Q: The target is a DUF169 domain-containing protein from Methanobacteriaceae.

Target sequence: MINITKFPEYSQIIKEKLNLETSPVAVKLFQNEEDAKKYLKKTEKQTMHCKSIIEAGHGKSGYGTKNEIGCKFGAMDLGLTPMSEELLTGNNFNNMNVTSSVSSGKHLIDQVPKMPHEIEAIGYAPLECAEYMPDVVIIVGQPRQIFDLIRANTHLLGDMIHSDFGGTQSFCGDITVKPYLTKKPSISFGCMGSHMAAGFKPDNIVMGIPTEIIDTIVESLNIVTQPPKR

Starting nanobody, numbered sequentially along the chain: QVQLVESGGGLVQAGGSLRLSCAASGFTDNRLDTAWYRQAPGKEREWVAAILYADGATKYADSVKGRFTISRDNAKNTVYLQMNSLKPEDTAVYYCYVWNRSSYWGQGTQVTVSA

A: All structures here are models, and every verdict on binding comes from computation rather than measurement.

Q: What does R31F/Y53W/W99Y do to the nanobody? R31 grazes target T182, Y53 has no stable contact, and W99 rests against target Q111, V112, P113 and L181.

A: It brings a large predicted loss, with no reliable pose. W99 has the most contacts to give up, making it the likeliest culprit, but the substitutions are not separated.

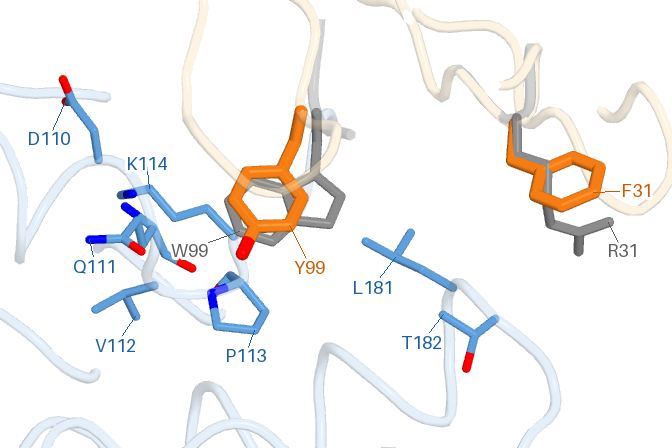
W99Y and R31F near target Q111, P113, L181 and T182, with old side chains gray, new ones orange and target residues blue. Only one of the repeated predictions is pictured each time, with dashes for its possible hydrogen bonds; the description keeps to bonds found in a majority of the models.

Q: And Y97R alone? This CDR3 tyrosine lies against target M83 and P116.

A: The mutant is a far poorer predicted binder and cannot be placed with confidence. Methionine and proline offer a nonpolar surface, which probably suits a ring better than a charged group.

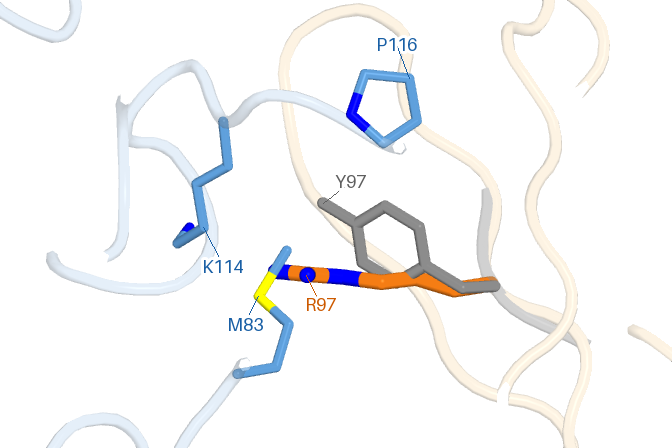
Y97R with target M83, K114 and P116.

Q: What about S102R? The serine hydrogen-bonds to the backbone of target D110 and touches target Q111.

A: The predicted loss is large, and no dependable pose emerges. Arginine's positive charge may fit badly here despite the acidic target D110, though no contacts confirm this.

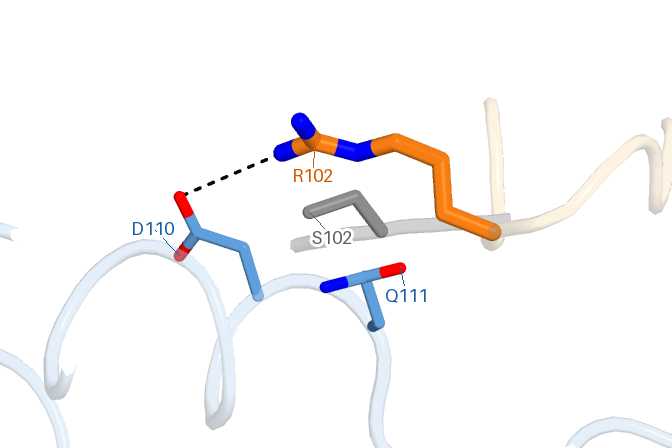
S102R with target D110 and Q111.

Q: How does R31F/Y53W/N100H fare? Of the old residues, only R31 reaches the target, brushing its T182.

A: It is a poorer predicted binder. W53 hydrogen-bonds to the backbone of target L181 and leans on target K183, while F31 and H100 make no lasting contact. Binder W99 gains a hydrogen bond, but binder L52 and Y97 slip off target P116, and L52 also leaves target Y180. That lost packing may outweigh the gains.

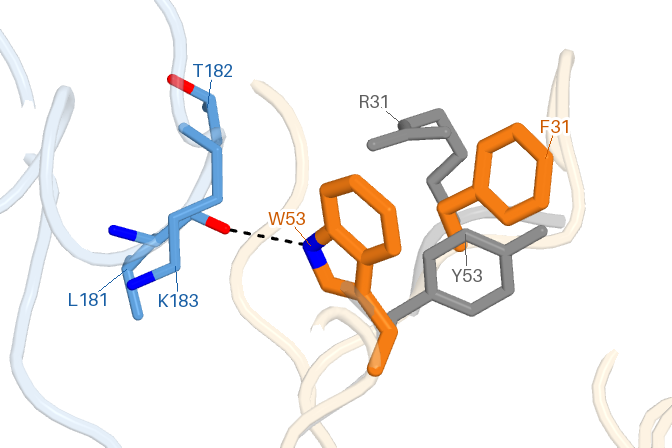
Y53W and R31F with target L181, T182 and K183.

Q: Next is A50D/Y97V/S102N. A50 skims target P116 and H117, Y97 covers target M83 and P116, and S102 bonds to target D110.

A: A large predicted loss follows, and the pose is uncertain. Losing the ring or putting an acid beside target P116 could each be responsible.

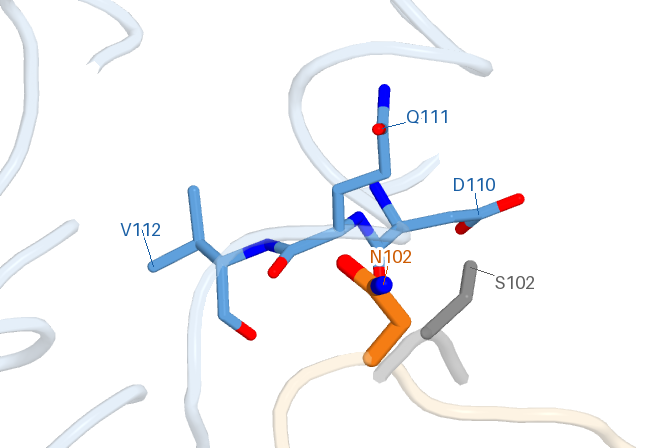
S102N with target D110, Q111 and V112.

Q: What of D33T/Y97H/R101F? D33 lightly touches target P116 and L181, Y97 sits on target M83 and P116, and R101 grazes target Q111.

A: This is a much poorer predicted binder, without a credible pose. Histidine may be too small and polar to replace tyrosine, although the other substitutions could contribute.

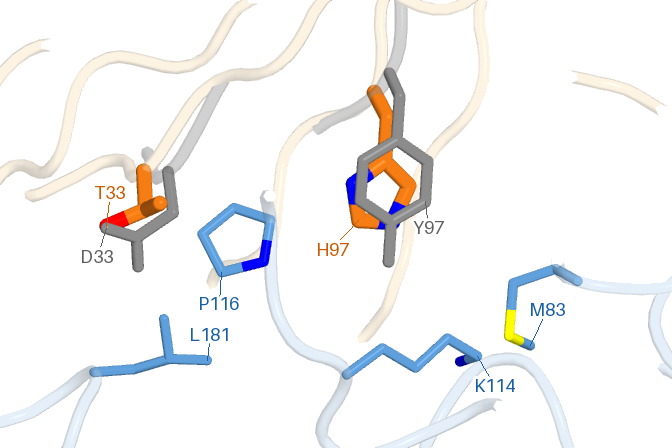
D33T and Y97H with target M83, P116 and L181.

Q: And R31D/W99F/S102M? R31 brushes target T182, W99 spans target Q111 to P113 plus L181, and S102 meets target D110 and Q111.

A: It gives a predicted gain and becomes the current lead. F99 keeps target Q111 to P113 but loses L181. M102 trades the hydrogen bond for packing against target H107, D110 and Q111, and D31 has no stable contact. Neutral bulk evidently can fit at 102, but no single substitution can be credited.

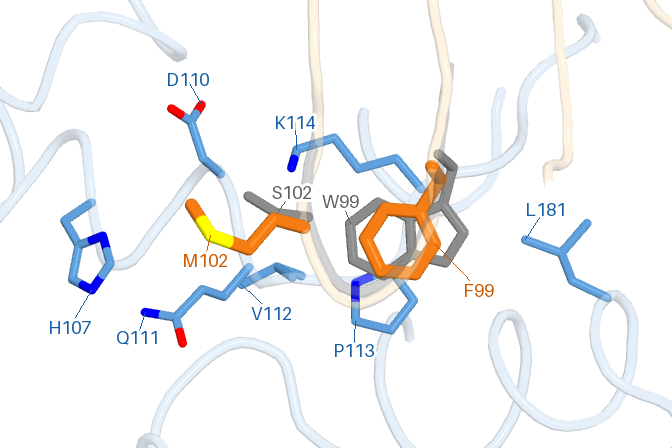
W99F and S102M with target H107, D110, Q111, P113 and L181.

Q: From that lead, what does Y53W/F99Y/M102S do? Y53 has no firm contact, F99 lies on target Q111 to P113, and M102 on target H107, D110 and Q111.

A: The predicted loss is large, with no trustworthy pose. Serine at 102 and tryptophan at 53 have both appeared in well-defined complexes, so suspicion falls on Y99.

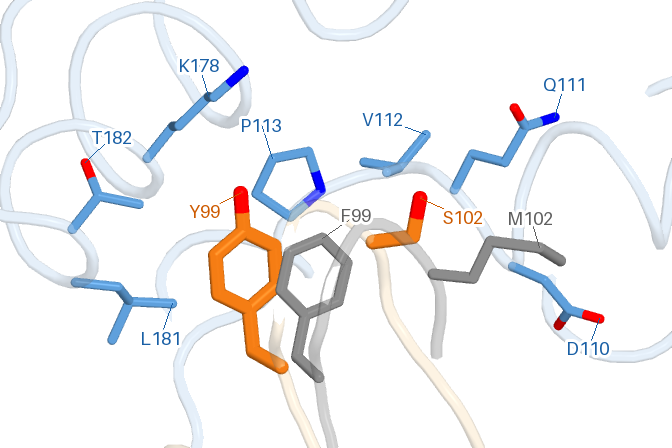
F99Y and M102S with target D110, Q111, P113 and L181.

Q: Suppose M102 stays, in Y53W/F99Y/N100H? Of the three replaced residues, only F99 holds the target, at its Q111 to P113.

A: The mutant is again a far poorer predicted binder with an unresolved pose. W53 and H100 have kept a pose together before, which suggests that tyrosine's hydroxyl is unwelcome where phenylalanine and tryptophan fit.

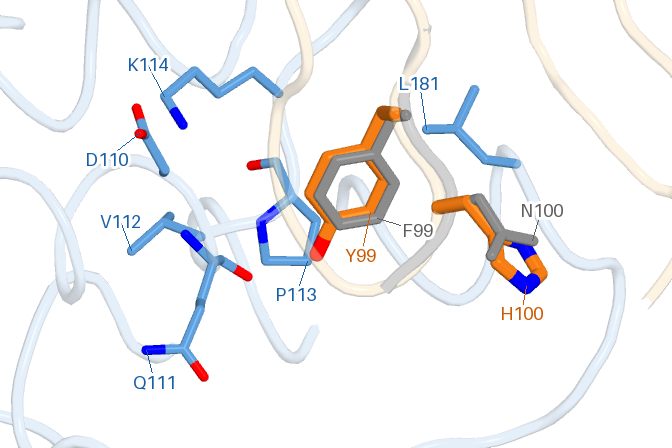
F99Y and N100H with target Q111, V112, P113 and L181.

Q: What about L32Y/F99W/M102S? L32 has no lasting contact, F99 rests on target Q111 to P113, and M102 reaches target H107, D110 and Q111.

A: This better predicted binder becomes the current lead, carrying R31D/L32Y relative to the start. W99 regains target L181 and hydrogen-bonds to the backbone of target Q111 and V112, while S102 makes only light contact. Binder D33 shifts from target L181 to P116, and binder L52 loosens its packing. Neither D31 nor Y32 steadily touches the target, so any benefit may come through the shape or charge of CDR1.

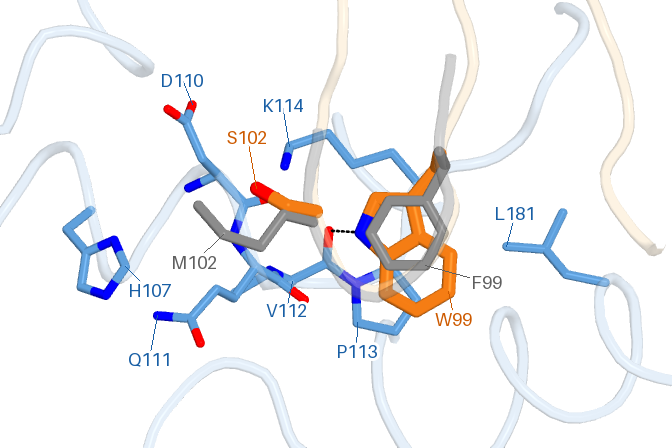
F99W and M102S with target H107, Q111, V112, P113 and L181.

Q: How about L52I/Y53F/S103G? L52 skims target P116, H117 and Y180, and Y53 now hydrogen-bonds to the backbone of target T182. S103 bonds to target K114 and pairs backbones with target D110.

A: The result is a large predicted loss and no reliable pose. Glycine removes the serine hydroxyl and may loosen the backbone pairing, but the CDR2 substitutions could matter too.

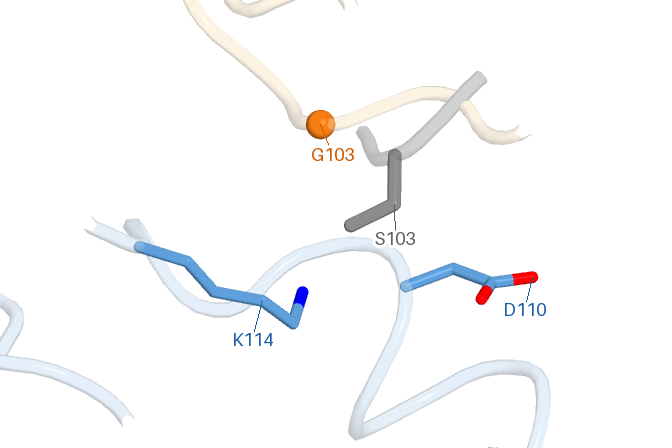
S103G with target D110 and K114.

Q: And D33S/Y53I/A54G? D33 touches target P116, Y53 bonds to target T182, and A54 touches target K183.

A: Predicted binding is about unchanged, so the current lead stays. S33 keeps target P116, and I53 picks up target K183 as G54 lets go, perhaps offsetting the lost contacts.

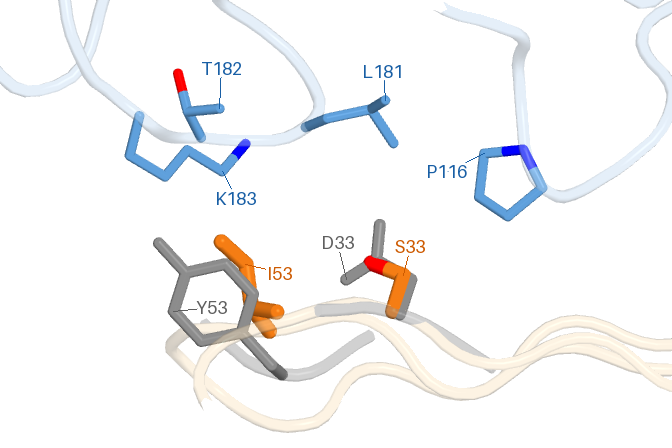
Y53I and D33S with target P116, T182 and K183.

Q: What does L52M/Y97R/R101I do? L52 grazes target P116, H117 and Y180, Y97 lies on target M83, and R101 brushes target Q111.

A: It makes a much poorer predicted binder that cannot be confidently positioned. Y97R was damaging alone and may be sufficient explanation.

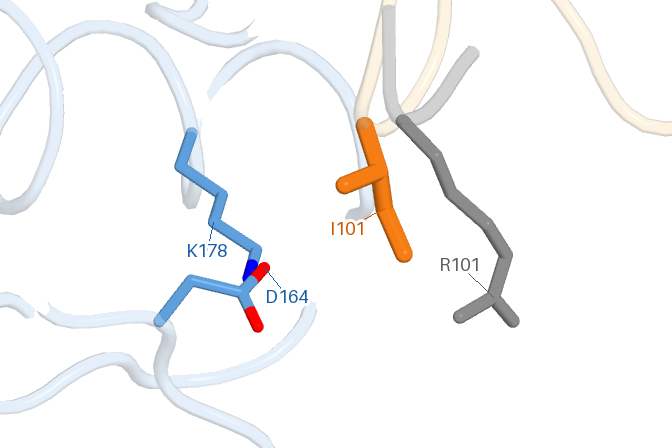
R101I with target D164 and K178.

Q: What about Y53W by itself? The tyrosine hydrogen-bonds to the backbone of target T182.

A: It yields a predicted gain and is kept in the current lead. W53 bonds to the backbone of target L181 and lies against target T182 and K183. The indole probably helps by combining a hydrogen-bond donor with a broad packing face. Earlier losses with Y53W may therefore reflect its companions or the different background.

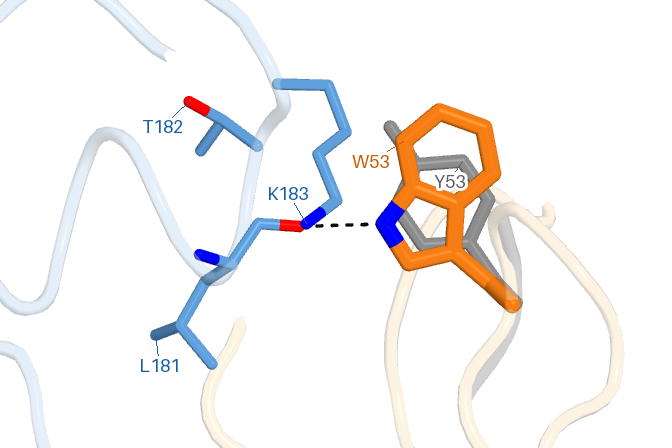
Y53W with target L181, T182 and K183.

Q: Then W53L/R101Y/S102W? W53 engages target L181 to K183, R101 now forms a salt bridge with target D164, and S102 just reaches target D110 and Q111.

A: The predicted loss is large. L53 has no stable contact, Y101 meets target K178 and T182, and W102 lies against target H107, D110 and Q111. The new packing apparently cannot replace the indole's contacts and the salt bridge.

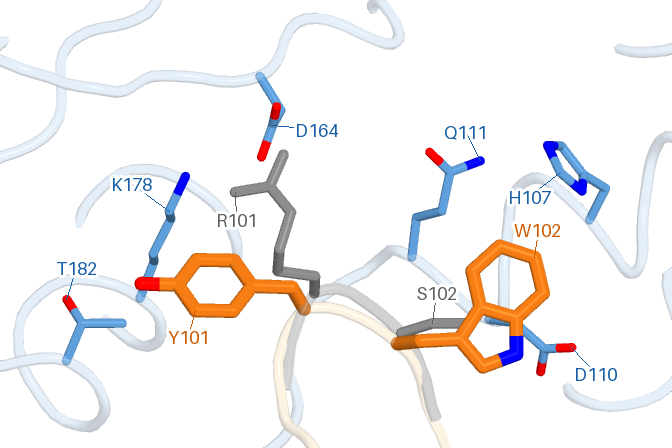
S102W and R101Y with target H107, D110, D164, K178 and T182.

Q: And K59D/Y97Q/R101K? K59 rests on target H117, Y97 on target M83, and R101 pairs with target D164.

A: This is a far poorer predicted binder with no dependable pose. Lysine keeps the charge at 101, so likelier causes are the lost ring or the new acid at 59, whose neighborhood includes target E118.

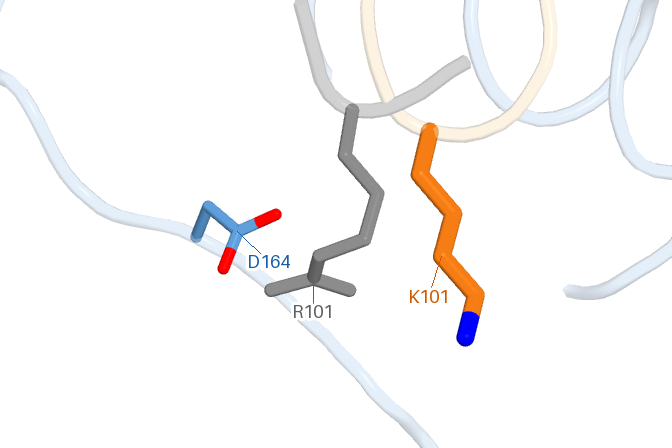
R101K with target D164.

Q: Which design is best overall?

A: The R31D/L32Y/Y53W mutant, a far better predicted binder than the start, with a confidently modelled interface: QVQLVESGGGLVQAGGSLRLSCAASGFTDNDYDTAWYRQAPGKEREWVAAILWADGATKYADSVKGRFTISRDNAKNTVYLQMNSLKPEDTAVYYCYVWNRSSYWGQGTQVTVSA

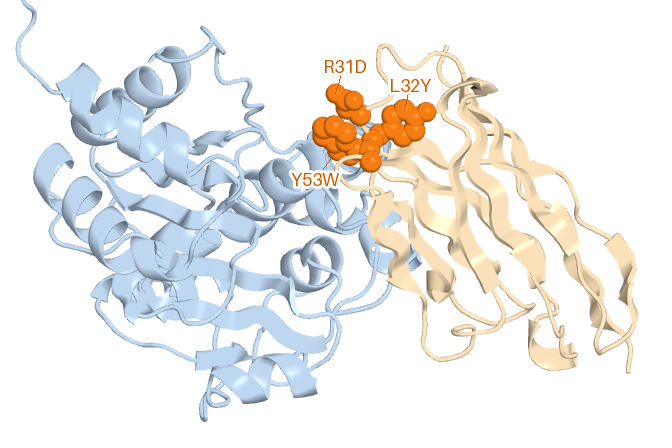
The final complex, with the target pale blue, the binder pale orange and side chains that differ from the start as orange spheres.

Q: What does this target want from a binder?

A: The predictions favor aromatic side chains on several patches: Y97 on target M83, W99 along target Q111 to P113 and L181, and W53 at target L181 to K183. Framework Y37 and W105 also cover target M83, and W47 meets target P116 to E118, though these were never varied. Polar anchors complete the interface: S103 with target D110 and K114, R101 with target D164, and R45 with target E85.

Phenylalanine appears tolerable at 99, as does methionine at 102, and D31 with Y32 is favored for reasons the contacts do not explain. The predictions disfavor arginine at 97 or 102. On the weaker evidence of combined substitutions, they also argue against other replacements of Y97, tyrosine at 99 and glycine at 103.